A tryptophan set in a helix, with a phenylalanine, an alanine and two histidines nearby, gave the target, a DUF971 domain-containing protein from Alphaproteobacteria, a patch rich in rings. The starting binder, a 126-residue nanobody, covered this patch, an adjacent strand and the neighboring loops. Every structure and binding outcome described here was computed, and none rests on a measured affinity.

Target sequence: MSSTYQSFRIEWQGIRIEIRWAPNWTNSSKYPVAHLELISDGRVKLPVTETGYRSHFTSREAVEEHGGPVAFAIAWLDHEAQSETWQCHVDQGKQLSLF

Starting nanobody: QVQLQESGGGLVQAGGSLRLSCAASGGISDSYYMAWFRQAPGKAREFAAGILWGDGTADYEDSVKGRFTISRDNAKNTMYLQMNSLKPEDTAVYYCAAFDVTLRSPSNPFGENFYWGKGTQVTVSS

Folding the sequences together gives this model.
Amino acid sequence: MSSTYQSFRIEWQGIRIEIRWAPNWTNSSKYPVAHLELISDGRVKLPVTETGYRSHFTSREAVEEHGGPVAFAIAWLDHEAQSETWQCHVDQGKQLSLF
Amino acid sequence: QVQLQESGGGLVQAGGSLRLSCAASGGISDSYYMAWFRQAPGKAREFAAGILWGDGTADYEDSVKGRFTISRDNAKNTMYLQMNSLKPEDTAVYYCAAFDVTLRSPSNPFGENFYWGKGTQVTVSS
């Protein structure tokens, strides 16, 4: 895609994540669609992806209402991290890291 | 709510053409973004082309630009994907998807709000 992406790097639950953000995916001023990508360092699992890559199309307004792509991504990860599947994944990692 | 039915997939020789259709029921409005995604065997589902329903603004993944054309027929609530100059690497299940850009889902406030079709197979032989 030819849209311009901004790139941000964060650490979430000890995982380094690149956030790529294209706020002008569509050229429409009335219903602006944006594209968000989350890419974990080493492509490790996240609550939103089994493969370490997540593509997300959304309204620009929804992301801006959360305070931008970084704030949105963190809130989204925190929300999805409440799942039993993710909690089980984290518990297994804690058991291994007790060495 | 919105239901999506794909058609038009099939087997075609490299260099050939196919036209996919996605019929929407349940009411598509100007604020909807509709898209084609494709999933090749063993790969993640990937965006191919999208269209904003209200003004017809089209977006394309780089590998399909110039070969694929997305369009819509408002009267039939149907989206099309004209695929020309097909290559074996275009082989995939093609999924129709739609979301209302203005709608927020309480049950999934951060996730994608796409409605998905069940997909149609496109196979391009060399």

Residues were numbered sequentially along each chain, without an antibody numbering scheme. Each mutant was made from the reference, the best design up to that point, and compared with it.

Ser31Asn/Tyr33Trp/Phe110Leu altered CDR1 and CDR3. Ser31 had touched the target's Tyr31, while Tyr33 had hydrogen-bonded to target Trp25 and packed against it, Thr26 and Val33. Phe110 had covered the target's helical patch of His66, Phe72, Ala75, Trp76 and His79. The mutant was predicted to bind far more weakly, and no reliable complex emerged. Leucine may have left the patch underfilled, although the three changes could not be separated.

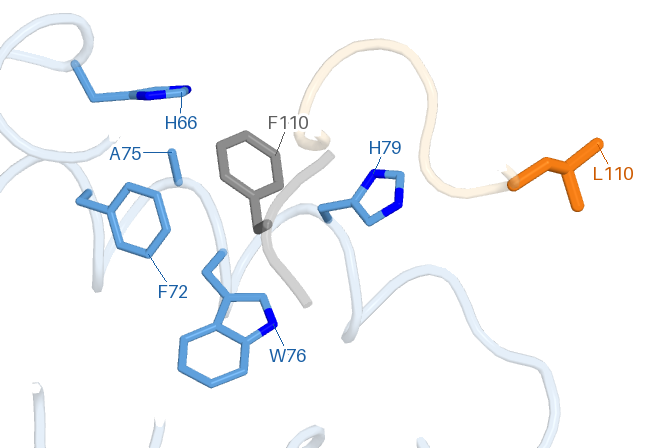
Phe110Leu laid onto the reference pose by target His66, Phe72, Ala75, Trp76 and His79, with the old side chain gray, the new one orange and target residues blue. In every panel, a dashed line is a polar contact in that particular model; the discussion ignores those that don't recur across predictions.

Phe99Leu replaced a CDR3 ring that had rested on the target's Val33, Phe57 and Thr58. Predicted affinity rose, and the mutant became the reference. Leu99 touched only Phe57 of the three, and the binder's Phe47 lost that same partner, but its Asn113 gained a hydrogen bond to target Arg54. The smaller side chain perhaps let CDR3 settle more comfortably against the strand.

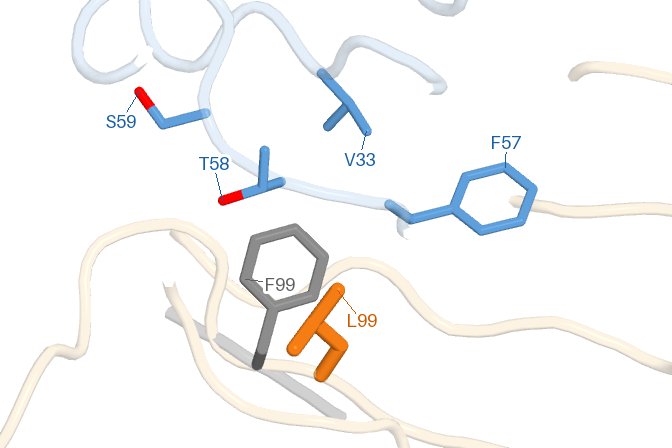
Phe99Leu with target Val33, Phe57, Thr58 and Ser59.

In Asp30Ile/Pro109Asn/Glu112Phe, the CDR1 aspartate had contacted target Tyr31, the CDR3 proline had met target His79, and the glutamate had grazed target His56 and Phe57. By the model, this mutant was much less likely to bind, and it had no dependable pose. Removing the proline may have loosened CDR3, but the two lost charges could also have mattered.

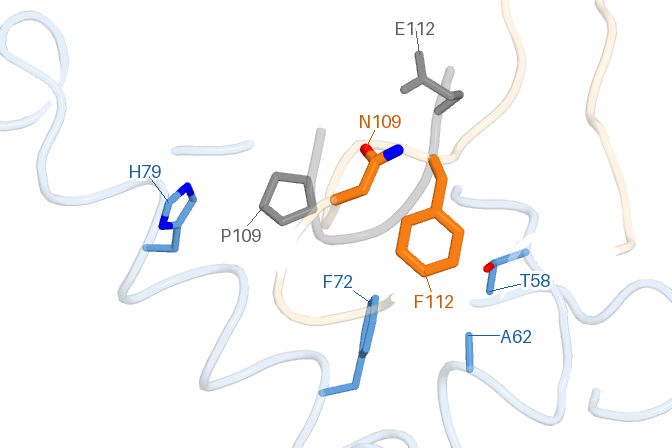
Glu112Phe and Pro109Asn with target Thr58, Ala62, Phe72 and His79.

Ser31Val/Tyr33Thr/Leu52Met changed the surface facing the target's loops. Ser31 and the CDR2 residue Leu52 had flanked target Tyr31, and Tyr33 had lain against target Trp25, Thr26 and Val33. The changes were predicted to diminish binding sharply, leaving the complex undefined. A plausible cause was that threonine could not span the surface covered by an aromatic ring.

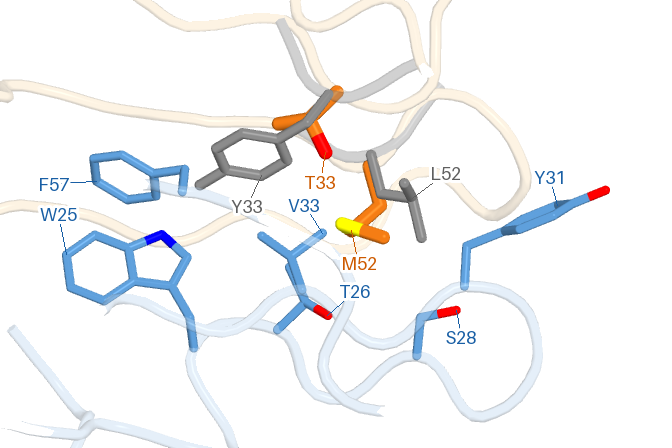
Tyr33Thr and Leu52Met laid onto the reference pose near target Trp25, Thr26, Tyr31 and Val33.

Val101Ser/Arg104Trp involved two CDR3 residues, a valine packed on target Val33 and an arginine just brushing target Ala62. Predicted affinity fell steeply, and the model found no convincing placement. Serine offered less nonpolar surface and tryptophan put uncharged bulk near the target's acidic helix, either of which might have been costly.

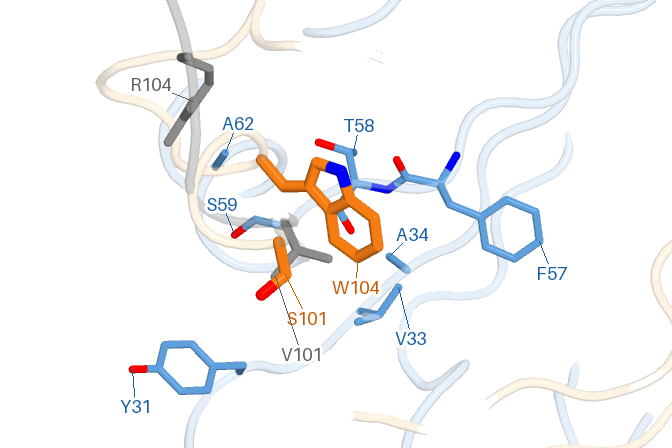
Arg104Trp and Val101Ser laid onto the reference pose near target Tyr31, Val33, Ser59 and Ala62.

Val101Gln/Phe110Thr replaced the same valine beside target Val33, along with the ring on the helical patch. This pair was predicted to weaken binding greatly and gave no trustworthy structure. Two hydrophobic contacts had been handed to more polar residues, presumably with nothing in this loop to compensate.

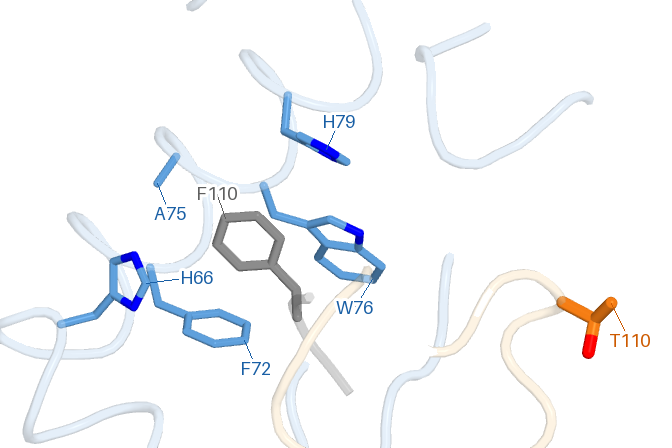
Phe110Thr laid onto the reference pose by target His66, Phe72, Ala75, Trp76 and His79.

Asn108Pro changed a CDR3 residue that had made no steady contact with the target. The mutant was predicted to bind more weakly. Proline made no steady contact either. CDR2 gained some, but the hydrogen bonds from binder Tyr33 to target Trp25 and from the Phe110 backbone to target His56 disappeared, as did Leu99's packing on target Phe57. Proline restricts the backbone, and it may have imposed a shape ill suited to the loop as it then stood.

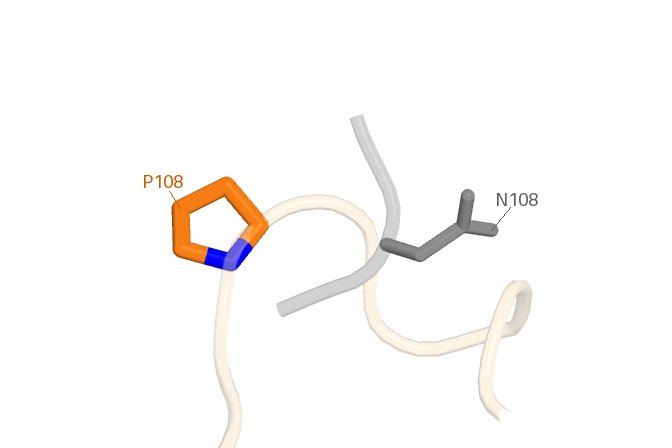
Asn108Pro, with no target residue near enough to be drawn.

Leu52Glu/Phe114Tyr put polar groups where the CDR2 leucine had met target Tyr31 and the CDR3 phenylalanine had met target Phe57. Predicted affinity was essentially unchanged, and the reference was kept. Glu52 hydrogen-bonded to target Thr26, and Tyr114 to target His56 and the Phe57 backbone, while binder Asn113 lost its bond to target Arg54. The new bonds may only have repaid the lost contacts and the cost of stripping water from polar groups.

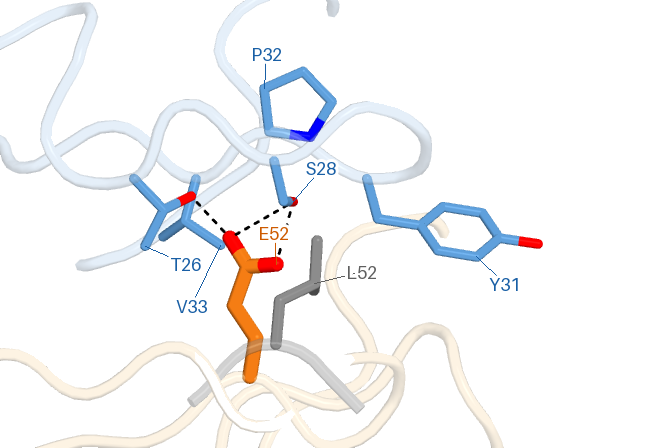
Leu52Glu with target Thr26, Ser28, Tyr31, Pro32 and Val33.

Ser31Asp/Tyr33Trp/Leu52Ile returned to the two residues touching target Tyr31 and the tyrosine bonded to target Trp25. Together the changes were predicted to strengthen binding, and all three were carried forward. The pose shifted. Trp33 lacked the hydrogen bond but reached target Phe57 as well as Trp25 and Val33, Ile52 spanned target Thr26 and Tyr31, and Asp31 only skimmed Tyr31. Binder Leu99 moved from target Phe57 to Thr58. Broader nonpolar packing was a likely source of the gain, though no single change could be credited.

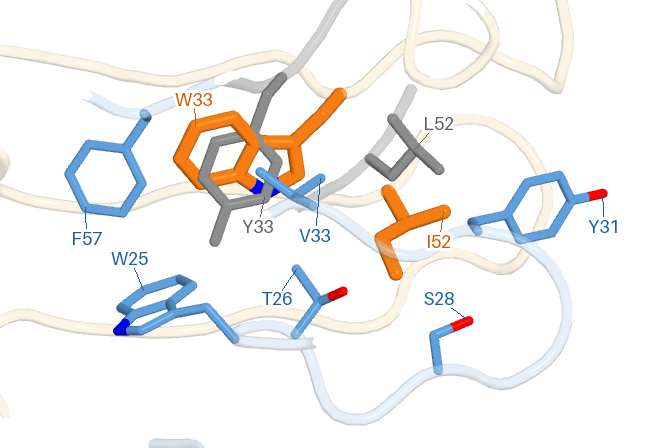
Tyr33Trp and Leu52Ile with target Trp25, Thr26, Tyr31, Val33 and Phe57.

Leu103Tyr/Phe110Tyr followed in CDR3. The Leu103 backbone had hydrogen-bonded to target Ser59, and Phe110 had covered the helical patch while bonding through its backbone to target Trp76. The model rated the mutant far less likely to bind. Tyr103 made no steady contact, and Tyr110 stayed on the patch but switched its backbone bond to target His56. Binder Leu99, Val101 and Arg104 each lost a packing contact, suggesting that the larger residues had unseated part of the loop.

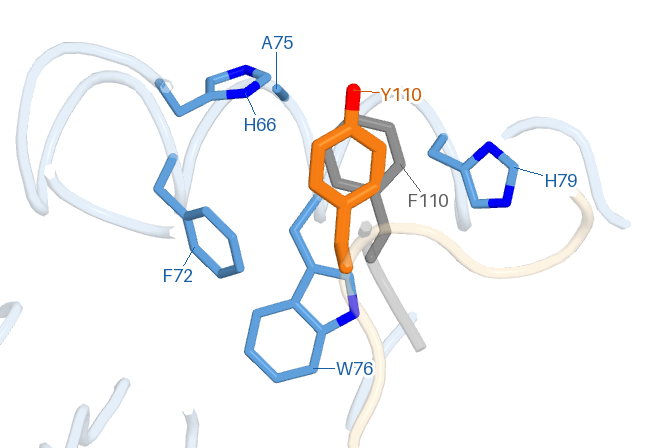
Phe110Tyr with target His66, Phe72, Ala75, Trp76 and His79.

Asn108Pro/Phe110Thr combined changes to the asparagine, still without a steady partner, and the phenylalanine on the helical patch. The pair was predicted to boost binding and entered the reference. Thr110 kept the backbone bond to target Trp76 but gave up the ring's packing. The binder's Pro109 now reached target His66 and Phe72, Pro108 met target His79, and Ser105 met target Ala62. Each change had appeared earlier in a mutant predicted to bind more weakly, so they may have depended on each other, with threonine making room for a stiffened proline pair. The intervening CDR1 and CDR2 changes could also have contributed.

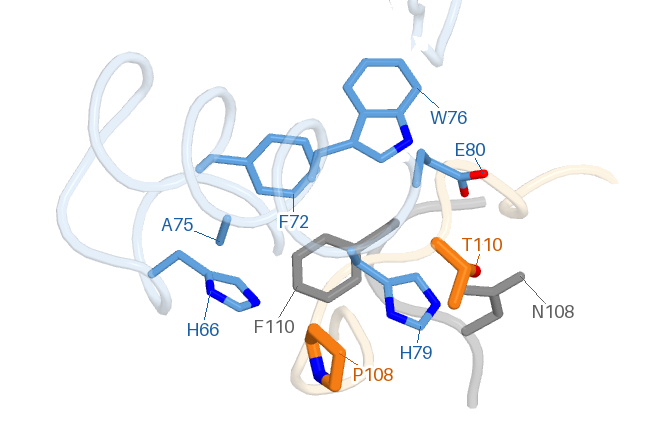
Phe110Thr and Asn108Pro with target His66, Phe72, Ala75, Trp76, His79 and Glu80.

Ile52Leu/Asp59Asn/Leu99Ile made three conservative changes. In CDR2, Ile52 had touched target Thr26 and Tyr31 and Asp59 had touched target Trp25, while Leu99 had rested on target Thr58. Predicted affinity dropped a long way. Leu52 no longer reached Thr26, but the other contacts persisted, so the contacts did little to explain so large a fall.

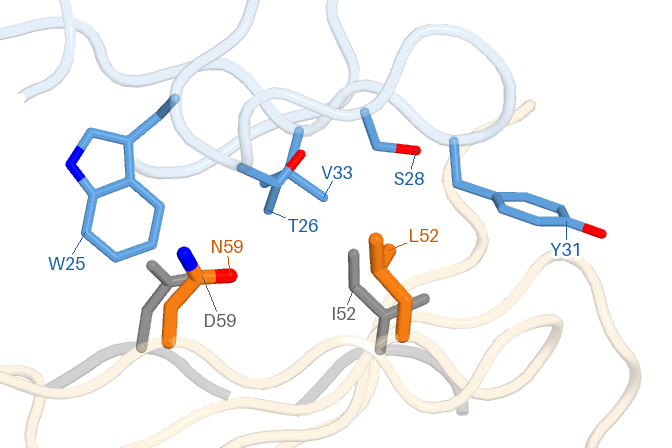
Ile52Leu and Asp59Asn with target Trp25, Thr26, Ser28, Tyr31 and Val33.

Gly54Ala/Asp55Ser altered the CDR2 turn, where the glycine had lightly touched target Tyr31 and the aspartate had packed against it. The mutant was predicted to bind much more weakly and could not be placed with confidence. Glycine permits backbone angles that other residues resist, so the turn may have been distorted, although the missing aspartate was another possible cause.

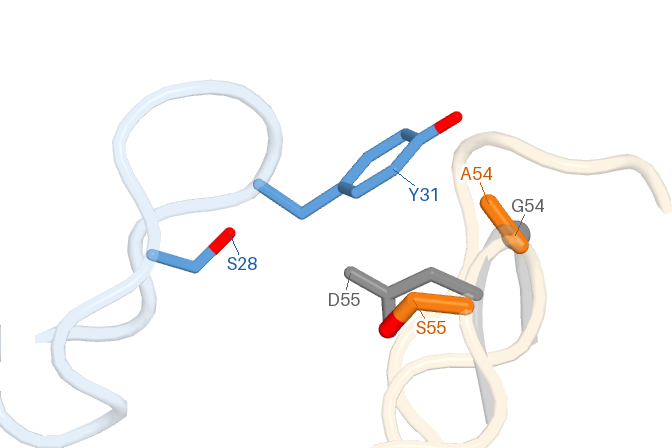
Asp55Ser and Gly54Ala laid onto the reference pose near target Ser28 and Tyr31.

Gly54Ser/Leu99Val/Pro109Ile changed that glycine beside target Tyr31, the leucine on target Thr58, and the proline now lying on target His66, Phe72, Ala75 and Trp76. A large loss of binding was predicted, again without a credible pose. Isoleucine, though hydrophobic, probably could not hold the loop as proline had, but either accompanying change might have sufficed.

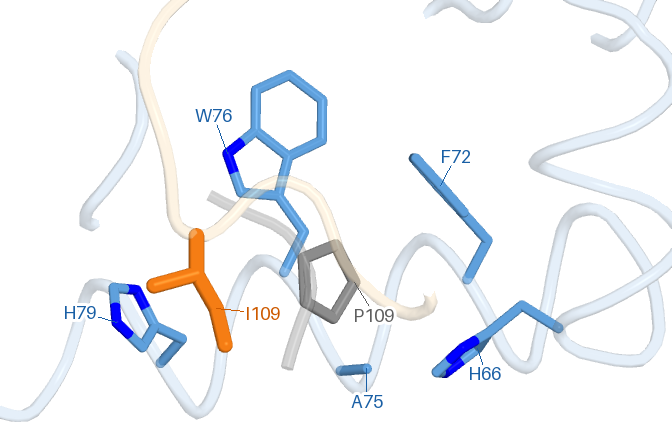
Pro109Ile with target His66, Phe72, Ala75, Trp76 and His79.

Pro108Leu replaced only the proline that had packed on target His79. This change was predicted to weaken binding. Leu108 found no steady partner, binder Ser105 left target Ala62, and binder Asn113 traded its bond to the target's Phe57 backbone for one to Thr58. New backbone hydrogen bonds elsewhere in CDR3 apparently did not compensate, which suggested that proline supplied loop shape as well as contact.

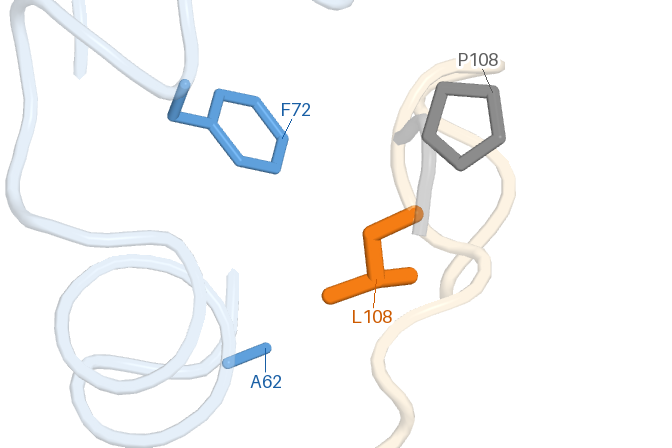
Pro108Leu, with the reference binder laid onto the new pose, near target Ala62 and Phe72.

Asp59Tyr/Pro108Ala changed the aspartate on target Trp25 and the proline on target His79. The mutant was less likely to bind, by the model. Tyr59 kept Trp25 and added packing and a hydrogen bond with target Thr26. Ala108, however, made no steady contact, and binder Asn113 again moved to target Thr58. The resemblance to Pro108Leu pointed to the missing proline as the likelier cause.

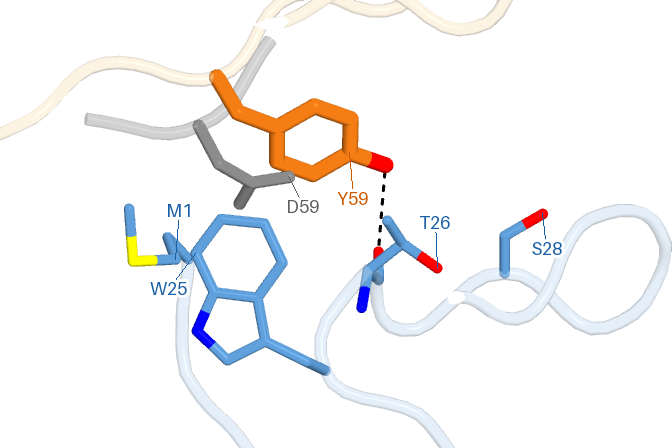
Asp59Tyr with target Met1, Trp25, Thr26 and Ser28.

Leu99Ile/Ser107Gln/Asn113Tyr lay wholly in CDR3. Leu99 had touched target Thr58, Ser107 had grazed target His66, and Asn113 had bonded to the target's Phe57 backbone. Predicted affinity fell drastically, and no well-defined complex remained. Tyrosine may have been too large to preserve the bond to the strand. This was also the third sharp predicted loss with a beta-branched residue at binder position 99, though none had been tested alone.

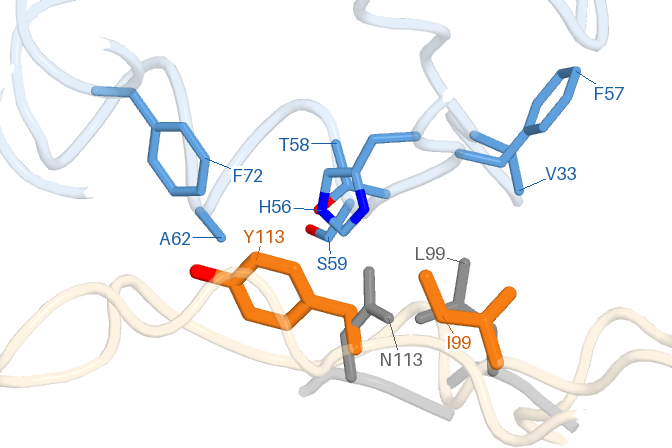
Asn113Tyr and Leu99Ile with target Val33, His56, Phe57, Thr58 and Ser59.

Thr57Ser removed a methyl group from a CDR2 residue with no steady target contact. The mutant was predicted to bind about as tightly as the reference, which was retained. Serine likewise found no partner, consistent with a position outside the interface.

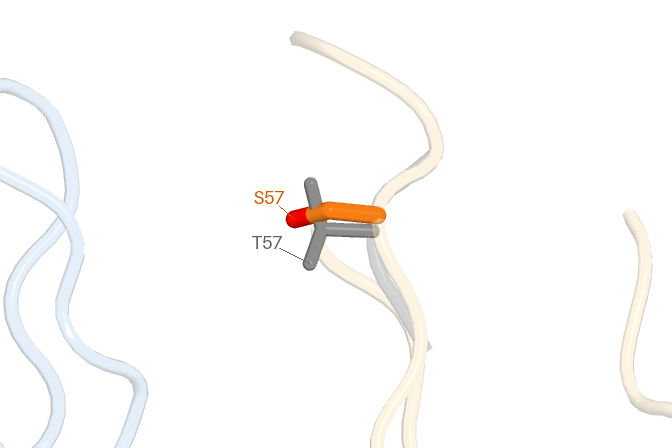
Thr57Ser, with no target residue near enough to be drawn.

The best design overall carried Ser31Asp/Tyr33Trp/Leu52Ile/Phe99Leu/Asn108Pro/Phe110Thr. It was predicted to bind far more tightly than the starting nanobody, through a confidently modelled interface.

Final nanobody: QVQLQESGGGLVQAGGSLRLSCAASGGISDDYWMAWFRQAPGKAREFAAGIIWGDGTADYEDSVKGRFTISRDNAKNTMYLQMNSLKPEDTAVYYCAALDVTLRSPSPPTGENFYWGKGTQVTVSS

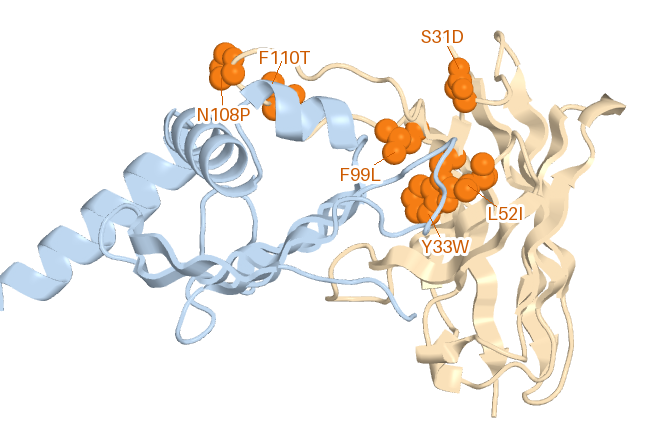
The whole final complex, with the target pale blue, the binder pale orange and the side chains that differ from the start as orange spheres.

The predictions favored a binder that met three parts of this target. At the loops bearing target Trp25, Thr26, Tyr31 and Val33, they favored a large aromatic residue at binder position 33 and nonpolar packing from Ile52 and Val101, with Gly54 and Asp55 left in place. Along the strand, target Phe57 was surrounded by the binder's Trp33, Phe37, Phe47 and Phe114, with Asn113 bonded to its backbone, and leucine was preferred to phenylalanine at binder position 99. On the helices, the favored arrangement was the binder's Pro108 and Pro109 against the ring-rich patch, followed by a small Thr110 whose backbone bonded to target Trp76. Binder Arg104 supplied a salt bridge to target Glu65.

The predictions argued against removing either proline from that arrangement, or introducing Pro108 alone beside Phe110. More tentatively, since the changes came in groups, they disfavored a small residue at binder position 33, replacement of Gly54, beta-branching at 99, polar residues at 101 and aromatic bulk at 103, 104 or 113. Extra hydrogen bonds did not by themselves raise predicted affinity, and the model seemed to reward loops shaped to lie closely against the target's rings.